A glutamate stood out at this site, a charged side chain on a helix right beside a stretch of hydrophobic surface and an exposed strand edge. The target was HypA, a bacterial protein that helps deliver nickel to hydrogenases, and the binder was an 85-residue miniprotein. Every structure and every change in binding that I'll describe came from a computational prediction, not from an observation.

The target's sequence was: MHEGHLTKTLSDVITREFASTGAKRLKSVTLALGEASGIEPESVRFYLAQFLKDPAMKDTEVIIERLDGTGVEVVSIETE

The binder started as: NPADSPFAVLFFLALPDKQDGGGNVYRFVAFLVDPRQESEEELRRRVRRRFDALLEEFADDPEAQAQIRRAARRAEEQISRLYSQ

Modelled complex:
Amino acid sequence: MHEGHLTKTLSDVITREFASTGAKRLKSVTLALGEASGIEPESVRFYLAQFLKDPAMKDTEVIIERLDGTGVEVVSIETE
Amino acid sequence: NPADSPFAVLFFLALPDKQDGGGNVYRFVAFLVDPRQESEEELRRRVRRRFDALLEEFADDPEAQAQIRRAARRAEEQISRLYSQ
Repeated sequence: MHEGHLTKTLSDVITREFASTGAKRLKSVTLALGEASGIEPESVRFYLAQFLKDPAMKDTEVIIERLDGTGVEVVSIETE
Repeated sequence: NPADSPFAVLFFLALPDKQDGGGNVYRFVAFLVDPRQESEEELRRRVRRRFDALLEEFADDPEAQAQIRRAARRAEEQISRLYSQ
């Protein structure tokens, strides 16, 4: 399941960066997802919701931008 | 097994866009890469494109410009390591 491995990796990156900010809550994350990645935005949202269960992150809004190509990027996070 | 397709992560730089007591937007860029499906040249192109966009976004902030350029140099080095066995 490629989406599962991808989103686990995304979750690890997001969690690490959120922790480094020292903020109390993760409000949103913006990702860029390649059109040719073969990965659907809804699948990414579903799997991220499963991985971001910590109370500080469980209601995070996932914003997805589209890119040409196959790549995936984390673009920004918003905290409070 | 452990050889199953883990994505490589190239991470660099978080630039705070705003810092107040209510909320902060952090610009950080992480690239998730499956090197079996994306060539070194393809990755270098999208990495450079992202950094060029950041340089434009922060065109009138010399300190951010310097940080972005340092991060871009590190990213190029990481790409080299990823694609050299």

That glutamate was the target's Glu17. The binder laid its second strand along the target's edge strand, with backbone hydrogen bonds from the target's Val72 to Thr79, while its first strand and a nearby loop rested on the helix. Each step made substitutions in the binder and was compared with the best design so far, which I'll call the baseline.

We began with F7V and V25H. The binder's Phe7 had packed on the target's His5 and Leu6, and its Val25 on the target's Glu78. Basically, the pair pushed predicted binding downward. His25 still packed on Glu78, but Val7 only grazed the target's Thr9, and the binder's Phe12 replaced Phe11 against Glu17. Valine may have been too short to cover the helix.

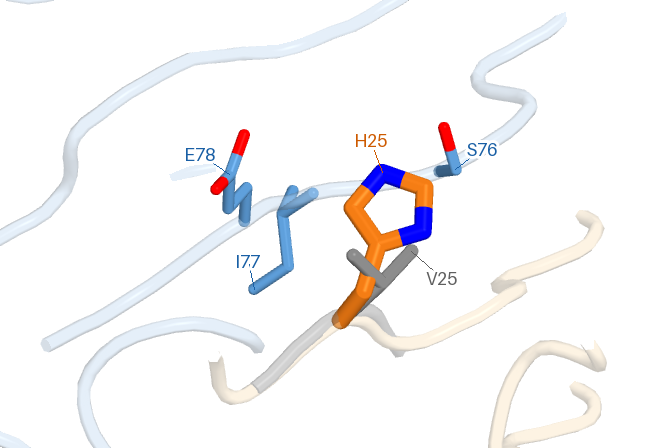
V25H near the target's Ser76, Ile77 and Glu78, with the old side chain in gray, the new one in orange and the target's residues in blue. Here and below, any dashes link polar atoms that lie close in one sampled model; the description keeps to bonds found in a majority of the models.

Next came V29W and R50K. The binder's Val29 had just brushed the target's Val74, and its Arg50 had a salt bridge to the target's Glu73. The computed consequence for complex formation was a loss. Yet Lys50 kept the bridge, and Trp29 reached the target's Val13, Ile14, Glu17, Val74 and Ile77. Those contacts didn't explain the result.

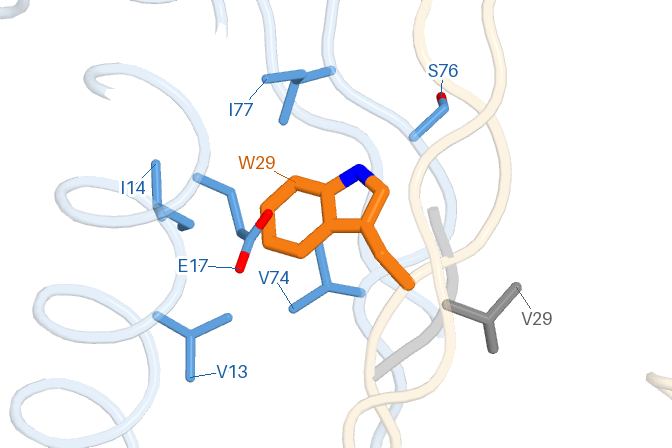
V29W among the target's Val13, Ile14, Glu17, Val74 and Ile77.

Then we had A30P, where the binder's alanine had packed on the target's Val74 and shared a backbone hydrogen bond with it. Predicted binding deteriorated sharply against the baseline, and the model could not place the binder reliably. Proline has no amide hydrogen and fits poorly within a strand, so it probably disrupted the pairing.

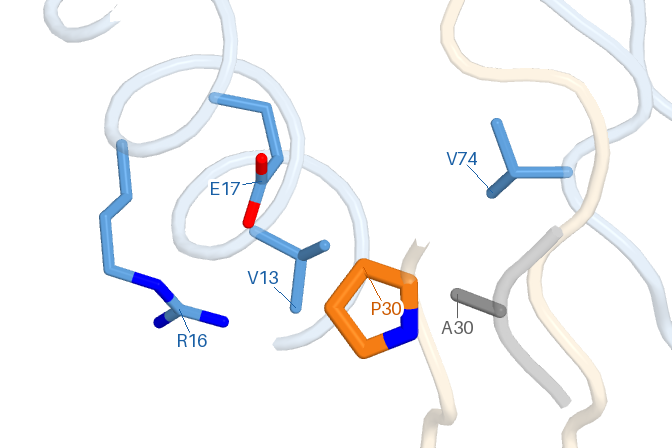
A30P beside the target's Val13, Arg16, Glu17 and Val74.

A30I replaced that same alanine, the one resting on the target's Val74. This probably left the binder holding the target more tightly, by the model's estimate, and it became the baseline. Ile30 kept the Val74 contacts and also reached the target's Val13 and Glu17, while the binder's Phe28 added packing on the target's Val75 and Ser76. A branched hydrophobic side chain suits a strand, and this one seemed to fill space that alanine had left open.

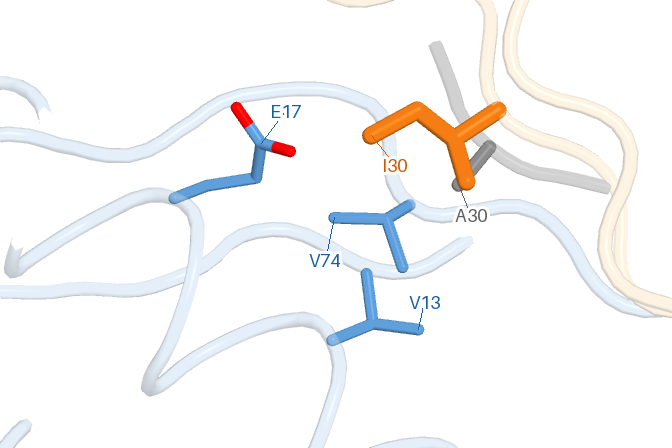
A30I with the target's Val13, Glu17 and Val74.

The following step was V9A, at a binder valine that had packed on the target's Val13. With it, the binder likely ranked below the baseline in predicted binding. Ala9 hardly reached Val13, and the binder's Arg46 lost its salt bridge to the target's Glu73. The valine's methyl groups had apparently provided useful cover for the helix.

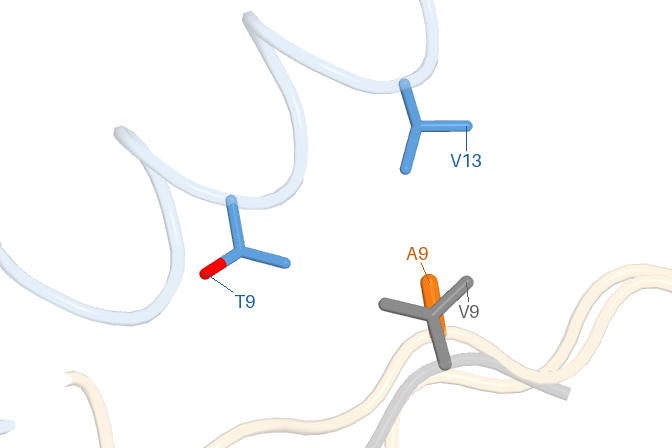
V9A facing the target's Thr9 and Val13.

Y26M and I30F came together. The binder's Tyr26 had packed on the target's Thr21, Ile77 and Thr79, and its Ile30 on Val13, Glu17 and Val74. The binder was now expected to bind far less readily. Both positions kept their backbone hydrogen bonds, but Met26 lost the tyrosine's packing and Phe30 missed Glu17. Either change could have loosened the fit.

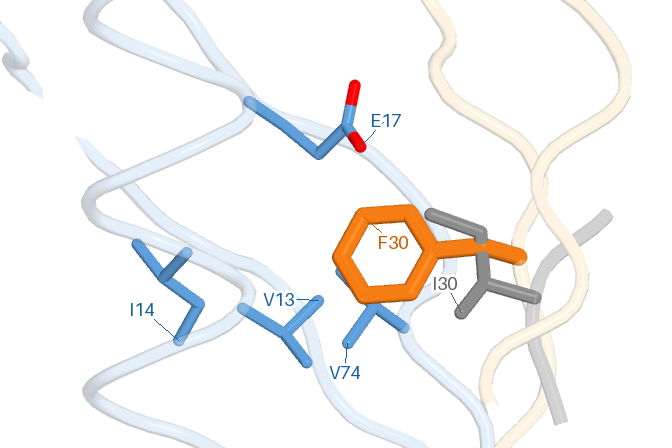
I30F near the target's Val13, Ile14, Glu17 and Val74.

I30N, at the isoleucine spanning the target's helix and strand, was paired with R49E, at a binder arginine with no lasting target contact. The two drove predicted binding steeply downward. Asn30 touched the target's Val13 and Val74 but not Glu17, and Glu49 found no partner. A polar amide probably suited those valines poorly, and the new negative charge may have been unwelcome near an acidic surface.

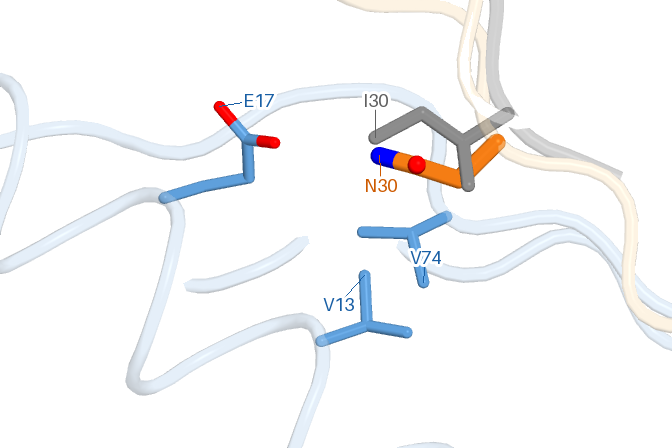
I30N with the target's Val13, Glu17 and Val74.

Y26Q and I30R again changed the tyrosine on the target's Thr21, Ile77 and Thr79, and the isoleucine on its Val13, Glu17 and Val74. For complex formation, the prediction was a loss. Arg30 formed a salt bridge to Glu17 but gave up packing on Val74, and Gln26 kept only its backbone bond. The charge pair apparently couldn't repay the lost packing.

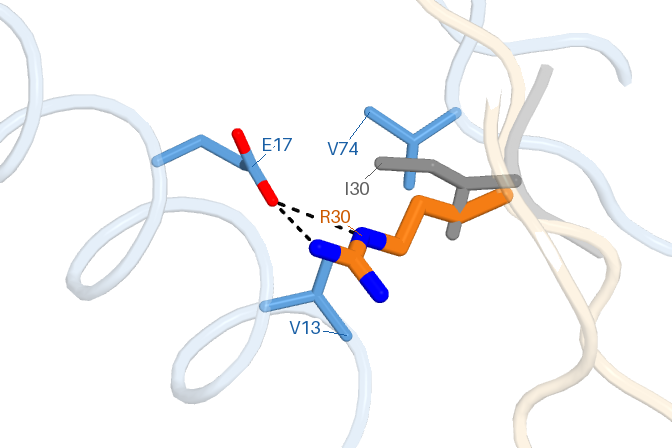
I30R alongside the target's Val13, Glu17 and Val74.

Y26F and I30Y put new rings at those two packing positions. Modelled binding fell relative to the baseline. Phe26 preserved the tyrosine's contacts, and Tyr30 preserved the isoleucine's while adding a hydrogen bond to the target's Glu17. However, the binder's Phe11 came off Glu17, so perhaps the larger side chain crowded its neighbour.

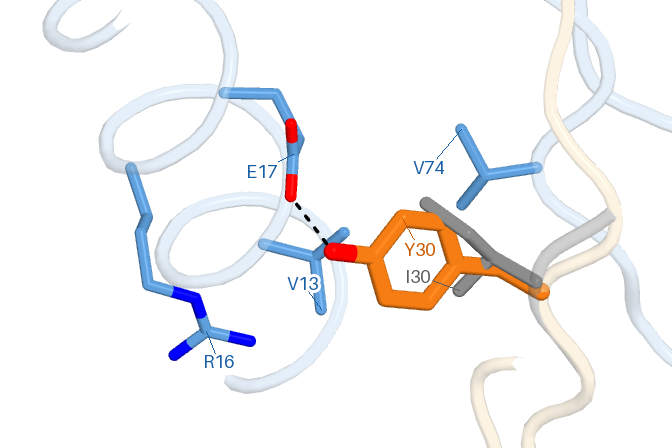
I30Y among the target's Val13, Arg16, Glu17 and Val74.

Then came N24K and I30K. The binder's Asn24 had bonded backbone to backbone with the target's Thr79, and its Ile30 still covered the target's Val13, Glu17 and Val74. The model suggested a binder that held on less tightly. Both lysines kept the old contacts, and Lys30 added a salt bridge to Glu17, but the binder's Phe11 left Glu17 and its Phe28 left the target's Val75. Isoleucine may have supported the surrounding packing better.

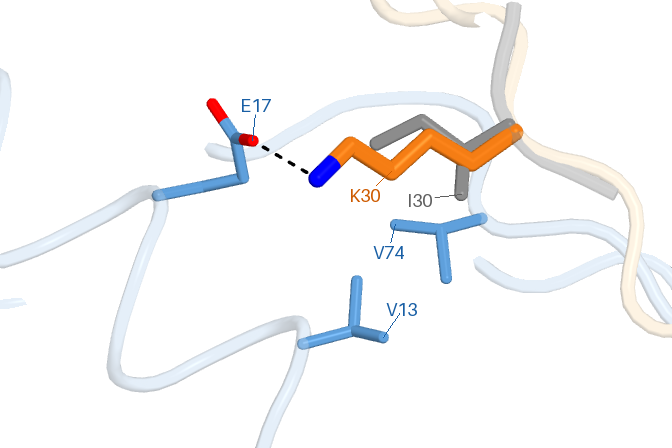
I30K next to the target's Val13, Glu17 and Val74.

We moved on to L32A and R50I. The binder's Leu32 had packed on the target's Thr9, Leu10 and Val72, and its Arg50 had paired with the target's Glu73. With these substitutions, predicted binding ranked far below the baseline. Ala32 held only Val72, Ile50 scarcely met Glu73, and the binder's contacts along the helix shifted. Losing hydrophobic bulk and a salt bridge together was the likely cause.

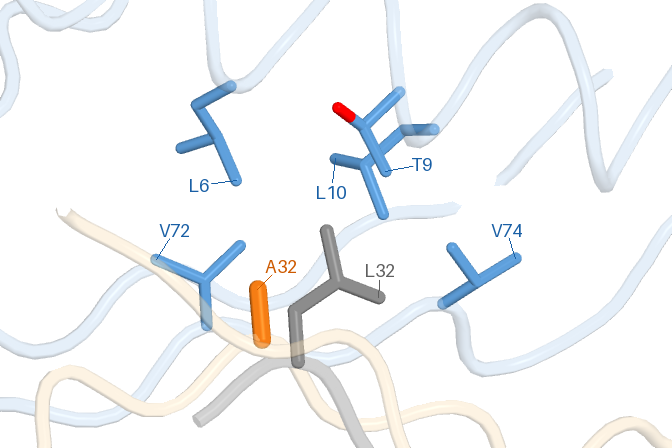
L32A with the target's Leu6, Thr9, Leu10, Val72 and Val74.

S5N and R50F changed a binder serine hydrogen-bonded to the target's Thr9 and the arginine paired with the target's Glu73. The binder was predicted to engage much less readily. No trustworthy arrangement of the complex emerged, so I couldn't read new contacts, but phenylalanine could not have supplied the arginine's charge.

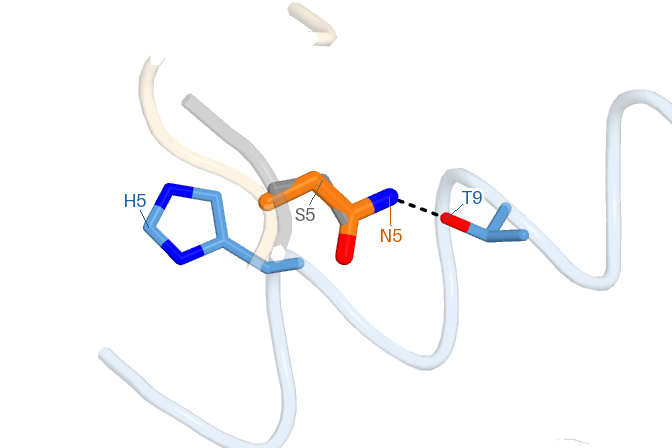
S5N near the target's His5 and Thr9.

R49F and R50M replaced neighbouring binder arginines, the first without a steady partner and the second bridging to the target's Glu73. Basically, they sent computed binding a long way down, and the binder's position was again uncertain. Every step that removed the charge at position 50 had fared badly, which suggested that it mattered, although it was never removed alone.

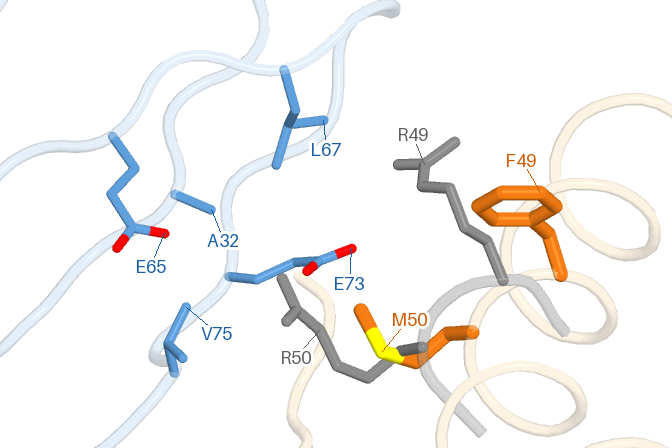
R50M and R49F near the target's Glu65, Leu67, Glu73 and Val75.

Next were G23S and R46K. The binder's Gly23 had lightly touched the target's Thr79, while its Arg46 had packed on the target's Gly71 and bonded to the Val72 backbone. The predicted effect on complex formation was a gain, and both were carried forward. Ser23 hydrogen-bonded to the target's Glu78. Lys46 packed on the target's Leu67 and Asp68 and bonded to the backbone of Asp68 and Thr70. The binder's Glu38 now bonded to Thr70 too, and its Arg49 paired with Asp68. This grip on the target's loop plausibly outweighed a few contacts lost elsewhere, though neither substitution was tested separately.

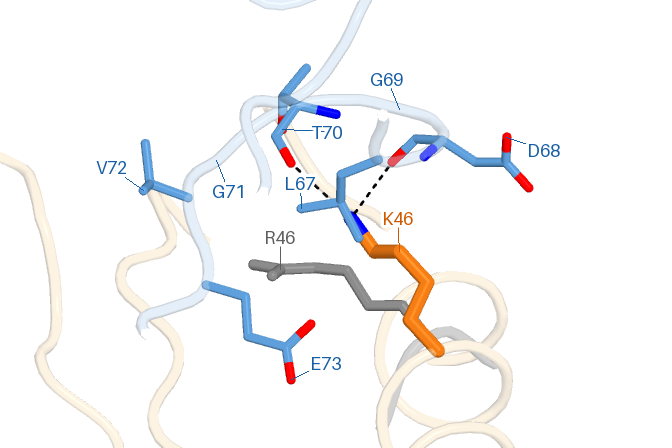
R46K beside the target's residues from Leu67 to Glu73, including Asp68 and Thr70.

L32W and R49H followed. The binder's Leu32 had been packing on the target's Leu6, Thr9 and Leu10, and its Arg49 had that new bridge to the target's Asp68. Modelled binding deteriorated severely, with no dependable placement of the binder. Tryptophan may have overfilled the leucine's space, and a mostly neutral histidine would be a poor partner for aspartate.

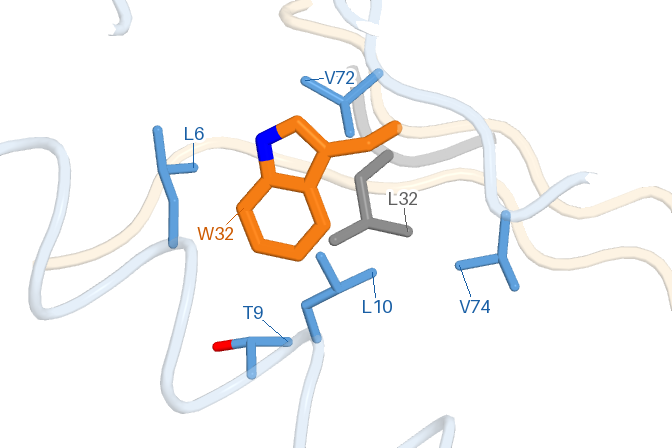
L32W among the target's Leu6, Thr9, Leu10, Val72 and Val74.

Then we had F11R and N24R. The binder's Phe11 had packed on the target's Glu17, and its Asn24 had the backbone bond to the target's Thr79. The pair probably left the binder binding more tightly, according to the prediction, and became the baseline. Arg11 kept the packing and added a salt bridge to Glu17, while Arg24 gained further hydrogen bonding to Thr79 through its backbone. Position 11 seemed able to answer the glutamate's charge while Ile30 stayed in place, though the credit belonged to the pair.

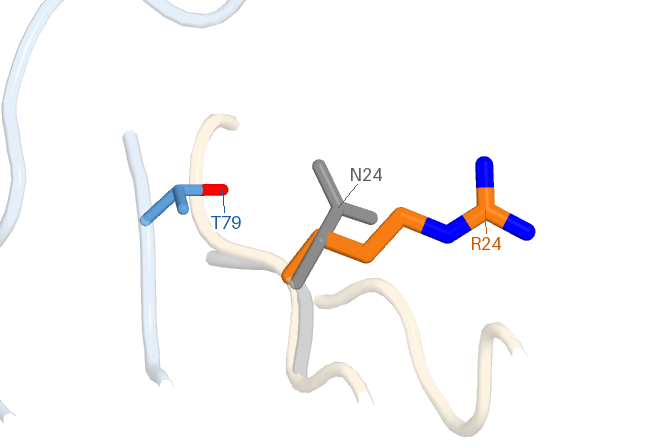
N24R next to the target's Thr79.

P2Q and F31Y changed a binder proline that skimmed the target's Asp12 and a phenylalanine packed on the target's Glu73. With these, the binder ranked alongside the baseline in predicted binding, so the baseline stayed. Gln2 made no stable contact. Tyr31 added a hydrogen bond to Glu73 and packing on the target's Leu67, but an exposed hydrogen bond may offer little over one to water.

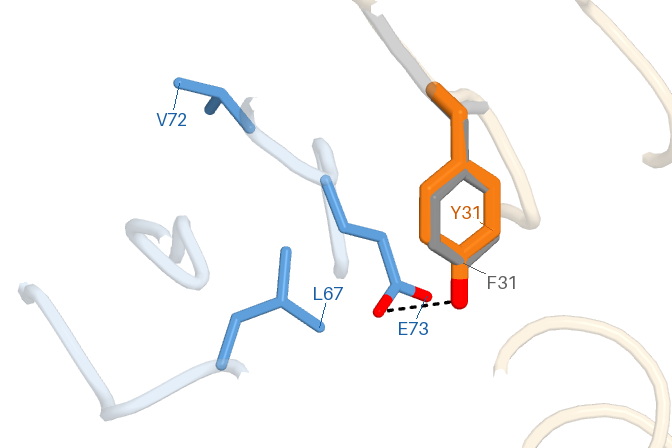
F31Y with the target's Leu67, Val72 and Glu73.

R11G and E38D altered the binder's arginine on the target's Glu17 and its glutamate bonded to the side chain and backbone of the target's Thr70. The binder was now expected to bind far less readily. Gly11 lost touch with the target, Asp38 missed the Thr70 backbone, and the binder's Lys46 packing and Arg49 bridge at the target's Asp68 disappeared. The shorter residues had probably weakened separate anchors at once.

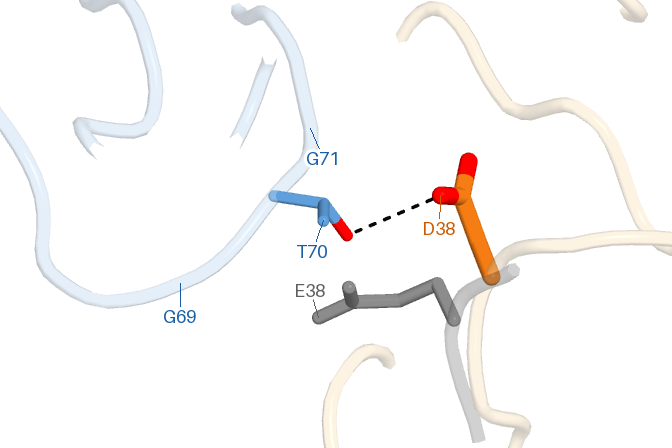
E38D facing the target's Gly69, Thr70 and Gly71.

N1M and F7W changed the binder's first residue, which had no consistent contact, and its phenylalanine on the target's Leu6. Basically, they moved predicted binding nowhere, and neither was kept. Met1 stayed free, while Trp7 packed on the target's His5 and Leu6. This edge of the site appeared to tolerate a larger ring without rewarding it.

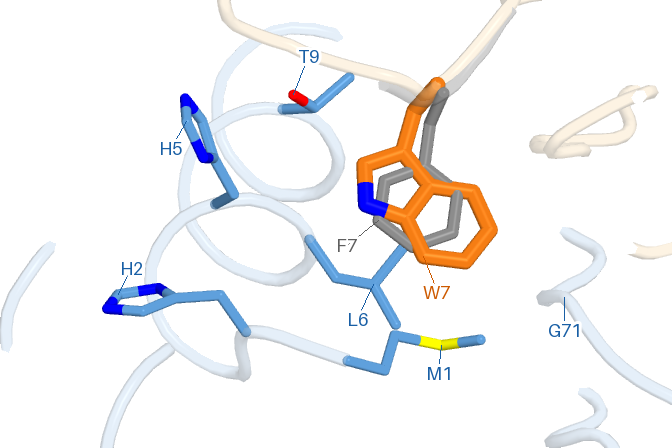
F7W near the target's His2, His5, Leu6 and Thr9.

So the best design carried F11R, G23S, N24R, A30I and R46K. It was predicted to bind far better than the start, with a confidently modelled interface.

Its sequence was: NPADSPFAVLRFLALPDKQDGGSRVYRFVIFLVDPRQESEEELRRKVRRRFDALLEEFADDPEAQAQIRRAARRAEEQISRLYSQ

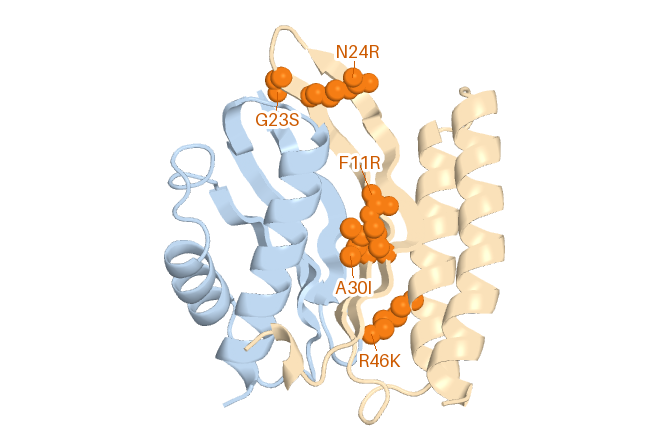
The whole final complex, with the target in pale blue, the binder in pale orange and the side chains that differ from the start as orange spheres.

What did this target want? The predictions favored an unbroken strand, binder positions 24 to 32, paired with the target's edge and lined with well-fitted hydrophobic side chains. That meant aromatic rings at 26 and 28, leucine at 32 and, on the clearest evidence, isoleucine at 30 over the target's Val13 and Val74. Valine at 9 and a ring at 7 covered the target's helix.

Around that core, the predictions favored positive charge facing the target's acids, with the binder's Arg11 on Glu17, Arg45 and Arg49 on Asp68, and Arg50 on Glu73. The binder's Lys46 and Glu38 held the target's loop around Thr70. They argued against proline in the paired strand and against trimming Val9. Less certainly, since these changes came in pairs, they argued against polar or aromatic residues at 30, a much smaller or larger residue at 32, and an uncharged one at 50. Extra contacts alone were no guarantee of better predicted binding.